# Nanobody design against a Methylobacterium DUF6883 domain-containing protein

Target sequence: MTGQTDRVGWIIDAPKIARYLLDLSHPIGGPKAKFLLRFGFTPQDPNALVLALVAHAMGNLPGVKKDQPKGPPRIIFEGTVTAPDGRDMPLRTVWEPSDSPPEMRFVTPVPLTRRKTG

Starting nanobody, numbered sequentially rather than by an antibody scheme: ELQLVESGGGLVQAGGSLTVSCAASGRTSGITYMGWSRQAPGKERELVAGIYDSGITRYADTVKGRFTISRDNAKNTLYLQMNSLKPEDTAMYYCAALDRRSSFTLVIYWGQGTQVTVSG

Modelled complex:
Amino acid sequence: MTGQTDRVGWIIDAPKIARYLLDLSHPIGGPKAKFLLRFGFTPQDPNALVLALVAHAMGNLPGVKKDQPKGPPRIIFEGTVTAPDGRDMPLRTVWEPSDSPPEMRFVTPVPLTRRKTG
Amino acid sequence: ELQLVESGGGLVQAGGSLTVSCAASGRTSGITYMGWSRQAPGKERELVAGIYDSGITRYADTVKGRFTISRDNAKNTLYLQMNSLKPEDTAMYYCAALDRRSSFTLVIYWGQGTQVTVSG
């Protein structure tokens, strides 16, 4: 059976989950951890966050390609993903594509807690 | 490798019902999420419904209350029961699976799609 049309790996570096995004004491990631924990993510189940980040991309296709002056372009997804506490969590996720092998490497999430008004 | 084959699409009158299926075969042990997306002519692919290996489900607002996603883990088959169909539901319906290759690496597989056409 030849039912496959897309086989792209989605990679998240392990330290980004445990020592950045779910670490309240991280000097840069702490505010993101605070946001994520409010939606029910926990350090005891890091795989839930990994899955949510990839599911966010799947649920907000096709994303927006953004060229960079240095390095490969980024693919940016914006929208919601269902969080462990049942709420729709608003998020931007940023990914870096590569071709050999075909992969999307996770760069960062940006909480969308409040859009700038006018 | 993982293979996904959709079936069950067809022509149905508005207000009718249809079930589409997606059979997963190959190395299925790493599947942690399966879902349905759809793409109408001239539109982008959009999420319809998803189901996690925990049993948690997610639906697009446009289908809540009308569509039900379910998964038979023993058969590695995903189902979408579509009731109260509307012409706006006309689209190619694609099955997707997230296969966990390691703790922090997932691979998305997509099927080739099954057409659902709602007349009336």
């Amino acid at each position: 059976m030849t039912g496959q049309t897309d086989r792209v790996g989605w990679i998240i570096d392990a330290p980004k989950i445990a020592r950045y995004l779910l670490d309240l004491s991280h000097p840069i990631g702490g505010p993101k951890a605070k946001f994520l924990l409010r939606f029910g993510f926990t350090p005891q189940d890091p795989n839930a966050l990994v899955l949510a980040l990839v599911a966010h991309a799947m649920g907000n296709l096709p994303g927006v390609k953004k060229d960079q002056p240095k390095g490969p372009p980024r693919i940016i997804f914006e929208g919601t993903v269902t969080a462990p506490d049942g709420r729709d969590m608003p998020l931007r996720t940023v990914w870096e594509p590569s071709d050999s092998p075909p992969e999307m490497r996770f760069v960062t999430p940006v909480p969308l807690t409040r859009r700038k008004t006018g | 490798e993982l293979q996904l084959v959709e079936s069950g699409g067809g022509l149905v009158q508005a207000g009718g019902s249809l079930t589409v299926s997606c059979a997963a075969s190959g190395r299925t042990s790493g599947i942690t999420y399966m879902g349905w997306s759809r793409q109408a002519p001239g539109k982008e692919r959009e999420l319809v419904a998803g189901i996690y290996d925990s049993g948690i489900t997610r639906y697009a607002d446009t289908v809540k209350g009308r569509f039900t996603i379910s998964r038979d883990n023993a058969k590695n088959t995903l189902y979408l029961q579509m009731n109260s169909l509307k012409p706006e539901d006309t689209a190619m319906y694609y099955c997707a699976a997230l296969d966990r290759r390691s703790s922090f690496t997932l691979v998305i597989y997509w099927g080739q799609g099954t057409q659902v056409t709602v007349s009336g």

All structures here are generated by modelling, and the effects on binding are predicted from them, not measured.

1. The first candidate makes the swap Y52W in CDR2 of the starting design, which is the initial template. Y52 rests against L51 on a target helix. The swap is predicted to be severely damaging. No reliable binding position emerges, so there are no new contacts to read, but the larger indole ring may not fit where the tyrosine sits.

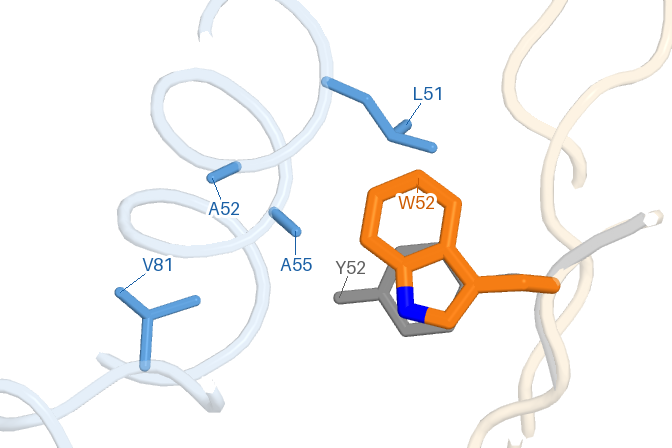
Y52W laid onto the template's pose near target L51, A52, A55 and V81, with the old side chain in gray, the new one in orange and target residues in blue. Here and below, any dashes link polar atoms that lie close in one sampled model; only those that persist from model to model count as bonds in the text.

2. T32I, R58H and L98D touch each CDR in turn. T32 contacts target L51, R58 contacts target T82, and L98 covers the target's helix residues L51, V54 and M58. In silico, the candidate underperforms the template by a wide margin, and its placement is uncertain. A carboxylate facing that hydrophobic patch is a plausible cause, though the other swaps may contribute.

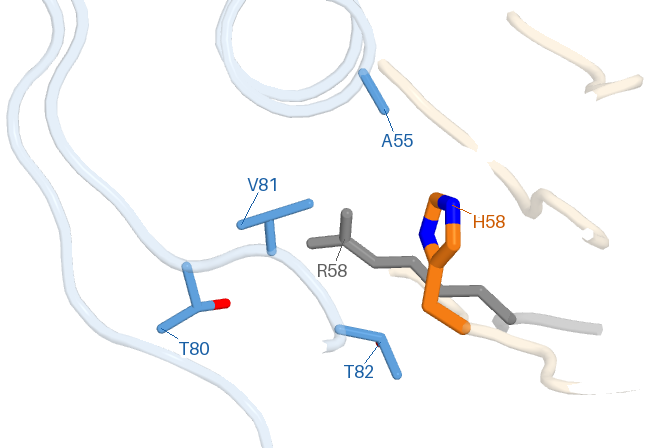
R58H beside target A55, T80, V81 and T82.

3. A96L and Y109Q lie at opposite ends of CDR3, where A96 grazes target M58 and Y109 leans on target R7. The pair is predicted to be damaging. L96 finds no lasting partner and Q109 only brushes R7. The binder shifts, pulling its T32, Y33 and E44 off target L51, M58 and P62, respectively. Either added bulk at 96 or the missing ring at 109 could be responsible.

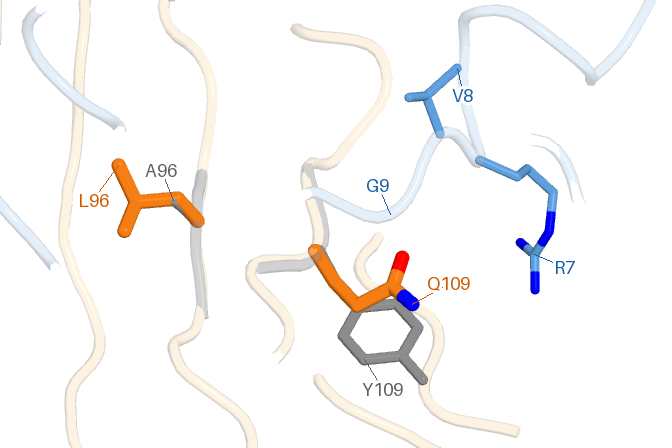
Y109Q and A96L with target R7, V8 and G9, the old binder laid onto the new pose.

4. F104L changes a CDR3 residue whose backbone hydrogen-bonds to that of target I12, while its ring sits among target A14, I17 and V50. This candidate underperforms in silico. L104 loses the backbone bond and merely skims target I12 through P15. Hydrophobicity alone seems insufficient: a broad, flat ring may be needed to seat this part of the loop.

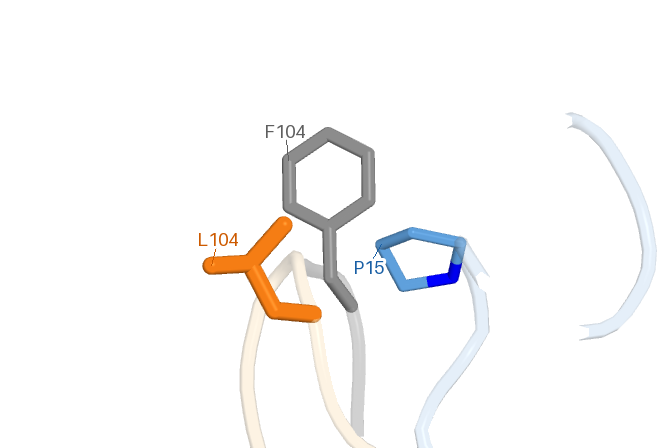
F104L near target P15, the old binder laid onto the new pose.

5. Y52W is combined with the CDR3 swaps T105V and I108W. Y52 meets target L51, and T105 lightly touches target W10 and I11. I108 pairs its backbone with target V8 and sets its side chain against target W10, V54 and M58. The combination is predicted to be highly damaging and yields no dependable complex. Y52W alone has a similar effect, so little can be learned about the other swaps.

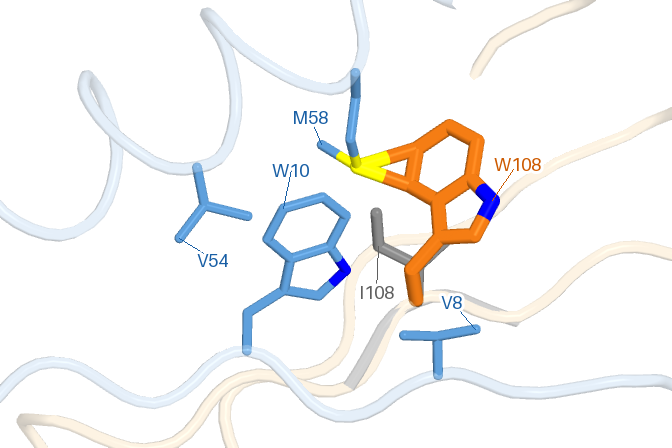
I108W among target V8, W10, V54 and M58.

6. Y52L and R58H replace the CDR2 side chains that contact target L51 and T82, respectively. The result greatly underperforms in silico, with no settled position on the target. Both replacements are shorter and might leave CDR2 unable to span the target's helix and neighbouring strand, but their effects cannot be separated.

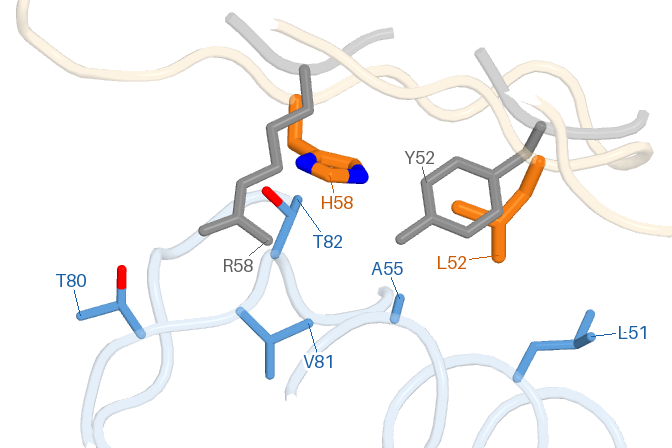
R58H and Y52L with target L51, A55 and T80 to T82.

7. R100S replaces a CDR3 arginine that lies against target N47. On its own, this swap is predicted to be strongly damaging. The binder can no longer be placed reliably. Serine may be too short to reach N47, although that contact hardly explains so large an effect.

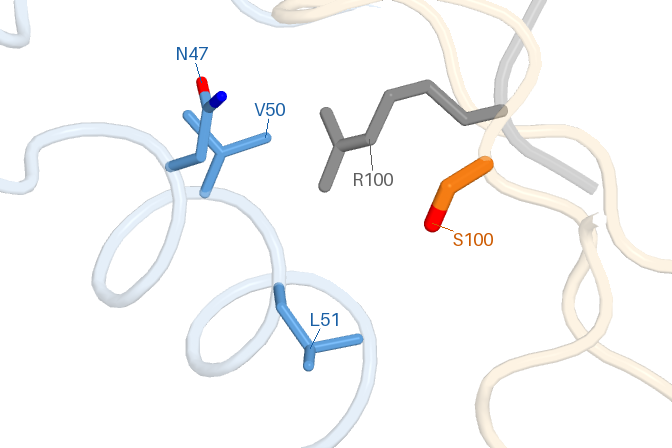
R100S near target N47, V50 and L51.

8. R58S, R100L and L106N come together. R58 touches target T82 and R100 touches target N47, while L106 in CDR3 pairs its backbone with target W10 and contacts target L51 and V54. The candidate underperforms the template in silico. S58 has no stable contact, L100 only grazes N47, and N106 brushes target W10 and I12. The pose moves, separating binder E44, L98 and F104 from target P62, M58 and A14. A polar amide probably suits the hydrophobic site at 106 poorly, but it is not tested alone.

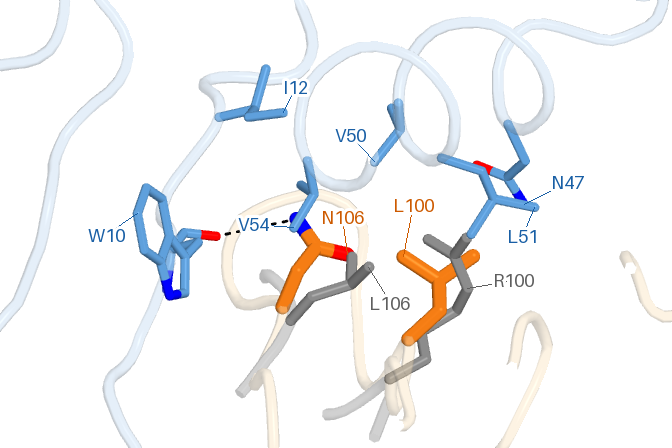
L106N and R100L with target W10, I12, N47, V50, L51 and V54.

9. L98Y alters the CDR3 leucine lying across target L51, V54 and M58. The prediction is that it is very damaging. No convincing pose is found, perhaps because a long, rigid ring with a polar tip cannot nestle against the helix as leucine does.

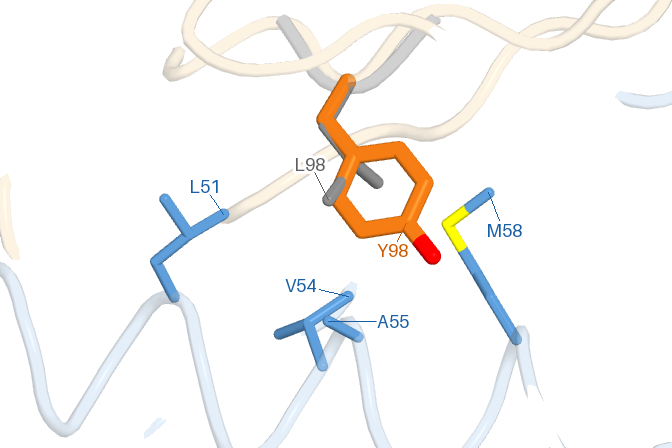
L98Y laid onto the template's pose, beside target L51, V54, A55 and M58.

10. F104Y and V107T are both in CDR3. F104 has its backbone bond to target I12 and its ring against target A14, I17 and V50, and V107 contacts target R7. This candidate outperforms in silico and becomes the template. Y104 keeps the phenylalanine's contacts, while T107 lightly touches target R7, V8 and G9. Elsewhere, binder R58 gains a hydrogen bond to target T80, R100 gains one to the backbone of target N47, and Q112 reaches target T2. The benefit may come from these indirect adjustments, and neither swap can be credited alone.

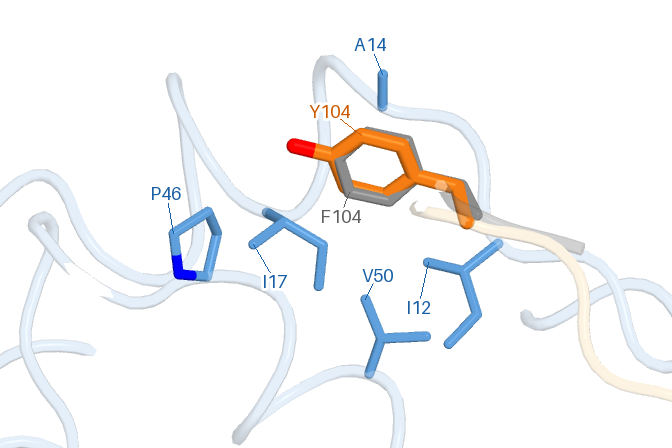
F104Y among target I12, A14, I17, P46 and V50.

11. I56G in CDR2 is paired with L98Y. In the new template, I56 skims target T82 and P84, and L98 contacts target L51, V54, A55 and M58. Together the swaps are predicted to be severely damaging, leaving the binding position unresolved. This agrees with L98Y alone and says little about glycine at 56.

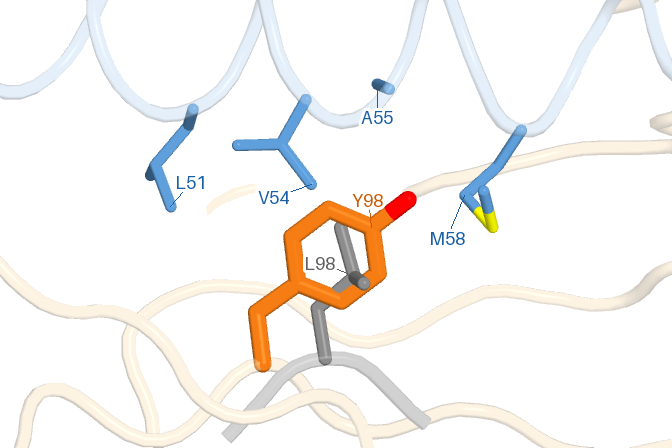
L98Y with target L51, V54, A55 and M58.

12. I108F changes the side chain set between target W10, V54 and M58. It underperforms heavily in silico. F108 makes a backbone bond with target V8 but keeps only M58 of its former partners. Binder Q3 and L4 gain hydrogen bonds to target T5, and T107 settles against target R7, but W110 leaves target M58 and L61, and Q112 leaves target T2. The ring appears too bulky for this site and may displace the adjoining framework.

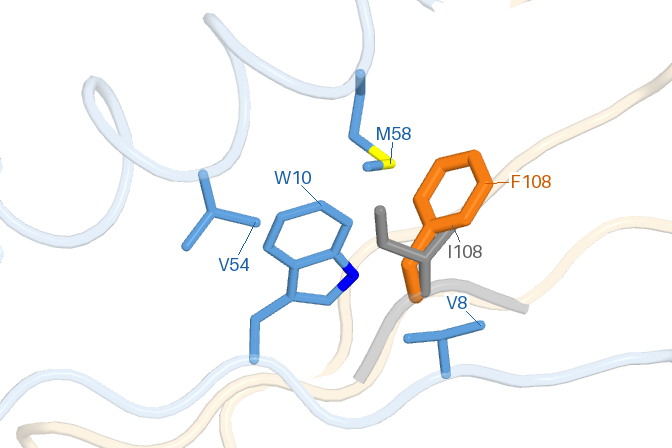
I108F beside target V8, W10, V54 and M58.

13. Y33R in CDR1 accompanies Y52F and R58S. Y33 contacts target M58, and Y52 contacts target L51, A55 and T82. R58 hydrogen-bonds to the backbone and side chain of target T80 and also touches T82. The set is predicted to be highly damaging, and no trustworthy pose results. Serine is unlikely to reproduce arginine's long reach to T80, though any of the swaps could contribute.

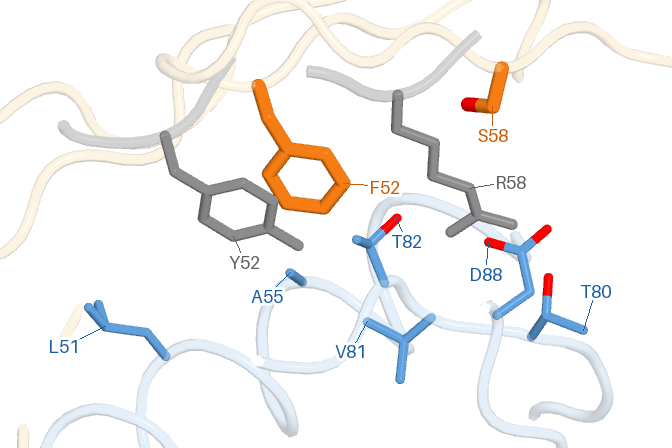
Y52F and R58S with target L51, A55, T80 to T82 and D88.

14. Y52F is now made alone, removing only the hydroxyl from the ring that meets target L51, A55 and T82. In silico, it underperforms by a large margin. Of those partners, F52 retains only A55. Binder T32 and L106 lose target L51 and L98 loses target A55, while L4 and W110 gain backbone hydrogen bonds to target T5 and D6. The hydroxyl may help position the binder along the helix, although no hydrogen bond from it to the target is seen.

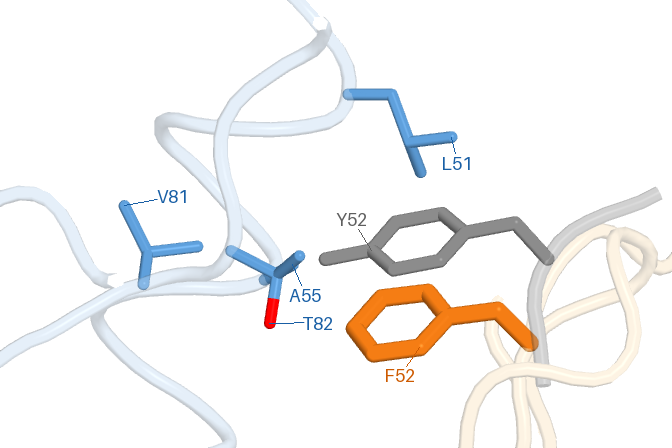
Y52F near target L51, A55, V81 and T82.

15. This candidate carries Y33D, Y52V and Y109W. Y33 rests on target M58, Y52 on target L51, A55 and T82, and Y109 grazes target Q4 and D6. The swaps are predicted to be damaging. The binder adopts a different pose, with W109 along target R7, V8 and G9. D33 hydrogen-bonds to target N47 but approaches the like-charged target D45, which V52 brushes. Losing the rings that face the helix may permit this rearrangement, and charge repulsion may add a cost.

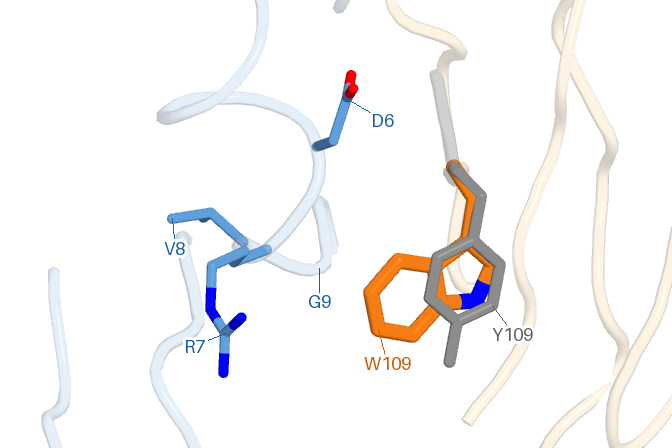
Y109W with target D6 to G9, the old binder laid onto the new pose.

16. Y104F, T107I and I108A all fall in CDR3. Y104 bonds to the backbone of target I12 and contacts target A14, I17 and V50. T107 skims target R7 to G9, and I108 meets target W10, V54 and M58. The combination is predicted to be advantageous and is carried forward as the template. F104 keeps the same contacts, I107 lies against R7, and A108 pairs its backbone with target V8 while still touching M58. Binder L106 gains target V50 and W110 gains a backbone bond to target D6, although Y33 loses target M58 and L98 loses target L51 and A55. A smaller residue at 108 may let CDR3 lie closer to the target strand, but no swap is isolated here.

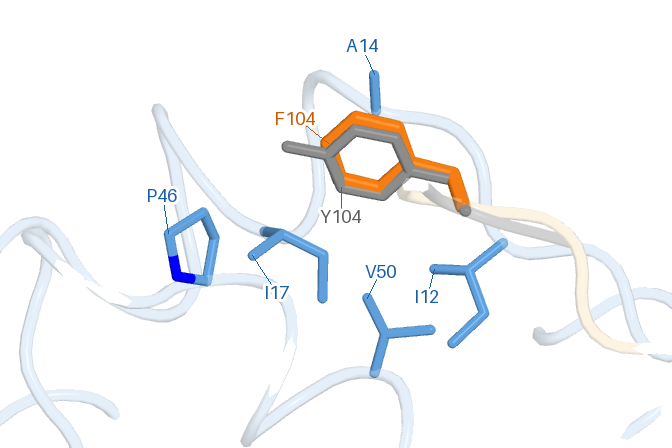
Y104F among target I12, A14, I17, P46 and V50.

17. A108S adds a hydroxyl to the alanine that pairs with the backbone of target V8 and touches target M58. The candidate outperforms the template in silico and replaces it. S108 keeps those contacts and adds side-chain hydrogen bonds to target W10 and the V8 backbone. Serine seems small enough to fit while satisfying polar groups that a methyl group cannot.

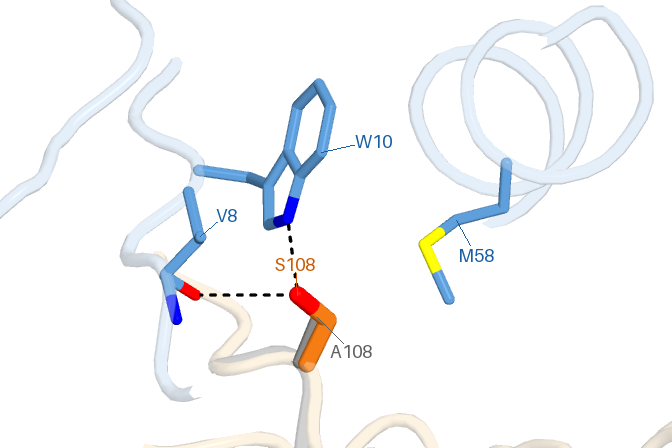
A108S with target V8, W10 and M58.

18. Y52W is joined by R101W and L106H in CDR3. Y52 contacts target L51 and A55, and R101 sits near the like charge of target R7. L106 pairs its backbone with target W10 and contacts target V50, L51 and V54. These swaps are predicted to be strongly damaging. W52 keeps its partners, W101 makes no consistent contact, and H106 loses only V50. Binder R100 and S103 both lose their hydrogen bonds to target N47. Those losses may outweigh any relief of charge repulsion, and Y52W has already fared poorly alone.

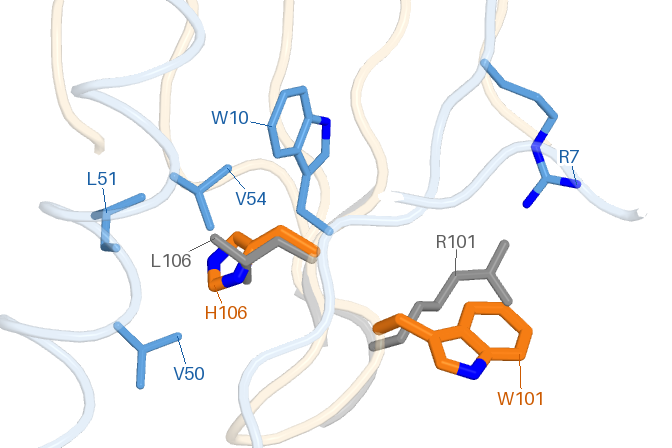
L106H and R101W with target R7, W10, V50, L51 and V54.

The best design overall is candidate 17, which far outperforms the starting nanobody in silico and has a confidently modelled interface. Position 104 has returned to phenylalanine, so the net swaps are V107I and I108S.

Final sequence: ELQLVESGGGLVQAGGSLTVSCAASGRTSGITYMGWSRQAPGKERELVAGIYDSGITRYADTVKGRFTISRDNAKNTLYLQMNSLKPEDTAMYYCAALDRRSSFTLISYWGQGTQVTVSG

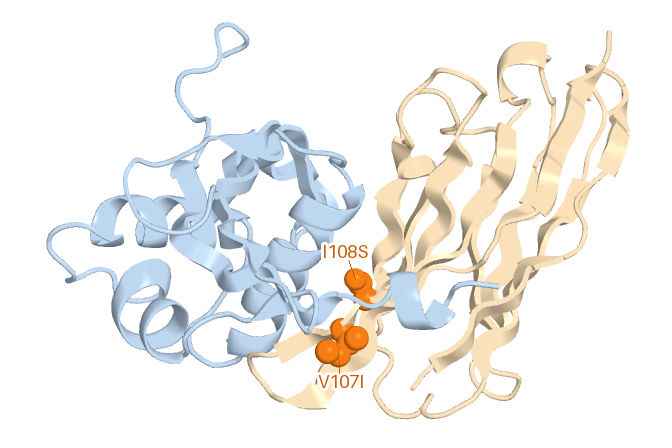
The whole final complex, with the target in pale blue, the binder in pale orange and the side chains that differ from the start as orange spheres.

Against this target, the predictions favor a CDR3 that runs alongside the target's N-terminal strand, with the backbones of binder residues 104, 106 and 108 hydrogen-bonded to target I12, W10 and V8. Their side chains have different needs. Position 104 suits an aromatic ring, phenylalanine or tyrosine, against target A14, I17 and V50. Position 106 keeps leucine against the hydrophobic helix, though alternatives appear only in combinations. Position 108 does best with serine, which is small and can hydrogen-bond. Nearby, binder I107 and Y109 contact target R7, and framework W110 covers target D6, M58 and L61.

Around that strand, the predictions favor keeping L98 against target V54 and M58, R100 against target N47, and Y52, hydroxyl included, against target L51 and A55. Binder R58 supplies hydrogen bonds to the backbone of target A55 and T80 and also seems worth keeping, although it is never swapped alone.

The clearest things to avoid, each predicted to be damaging by itself, are tryptophan or phenylalanine at 52, tyrosine at 98, serine at 100, leucine at 104 and phenylalanine at 108. Less directly, the combined swaps argue against charged or polar side chains at 98 and 106, where the binder faces the hydrophobic side of the target's helix.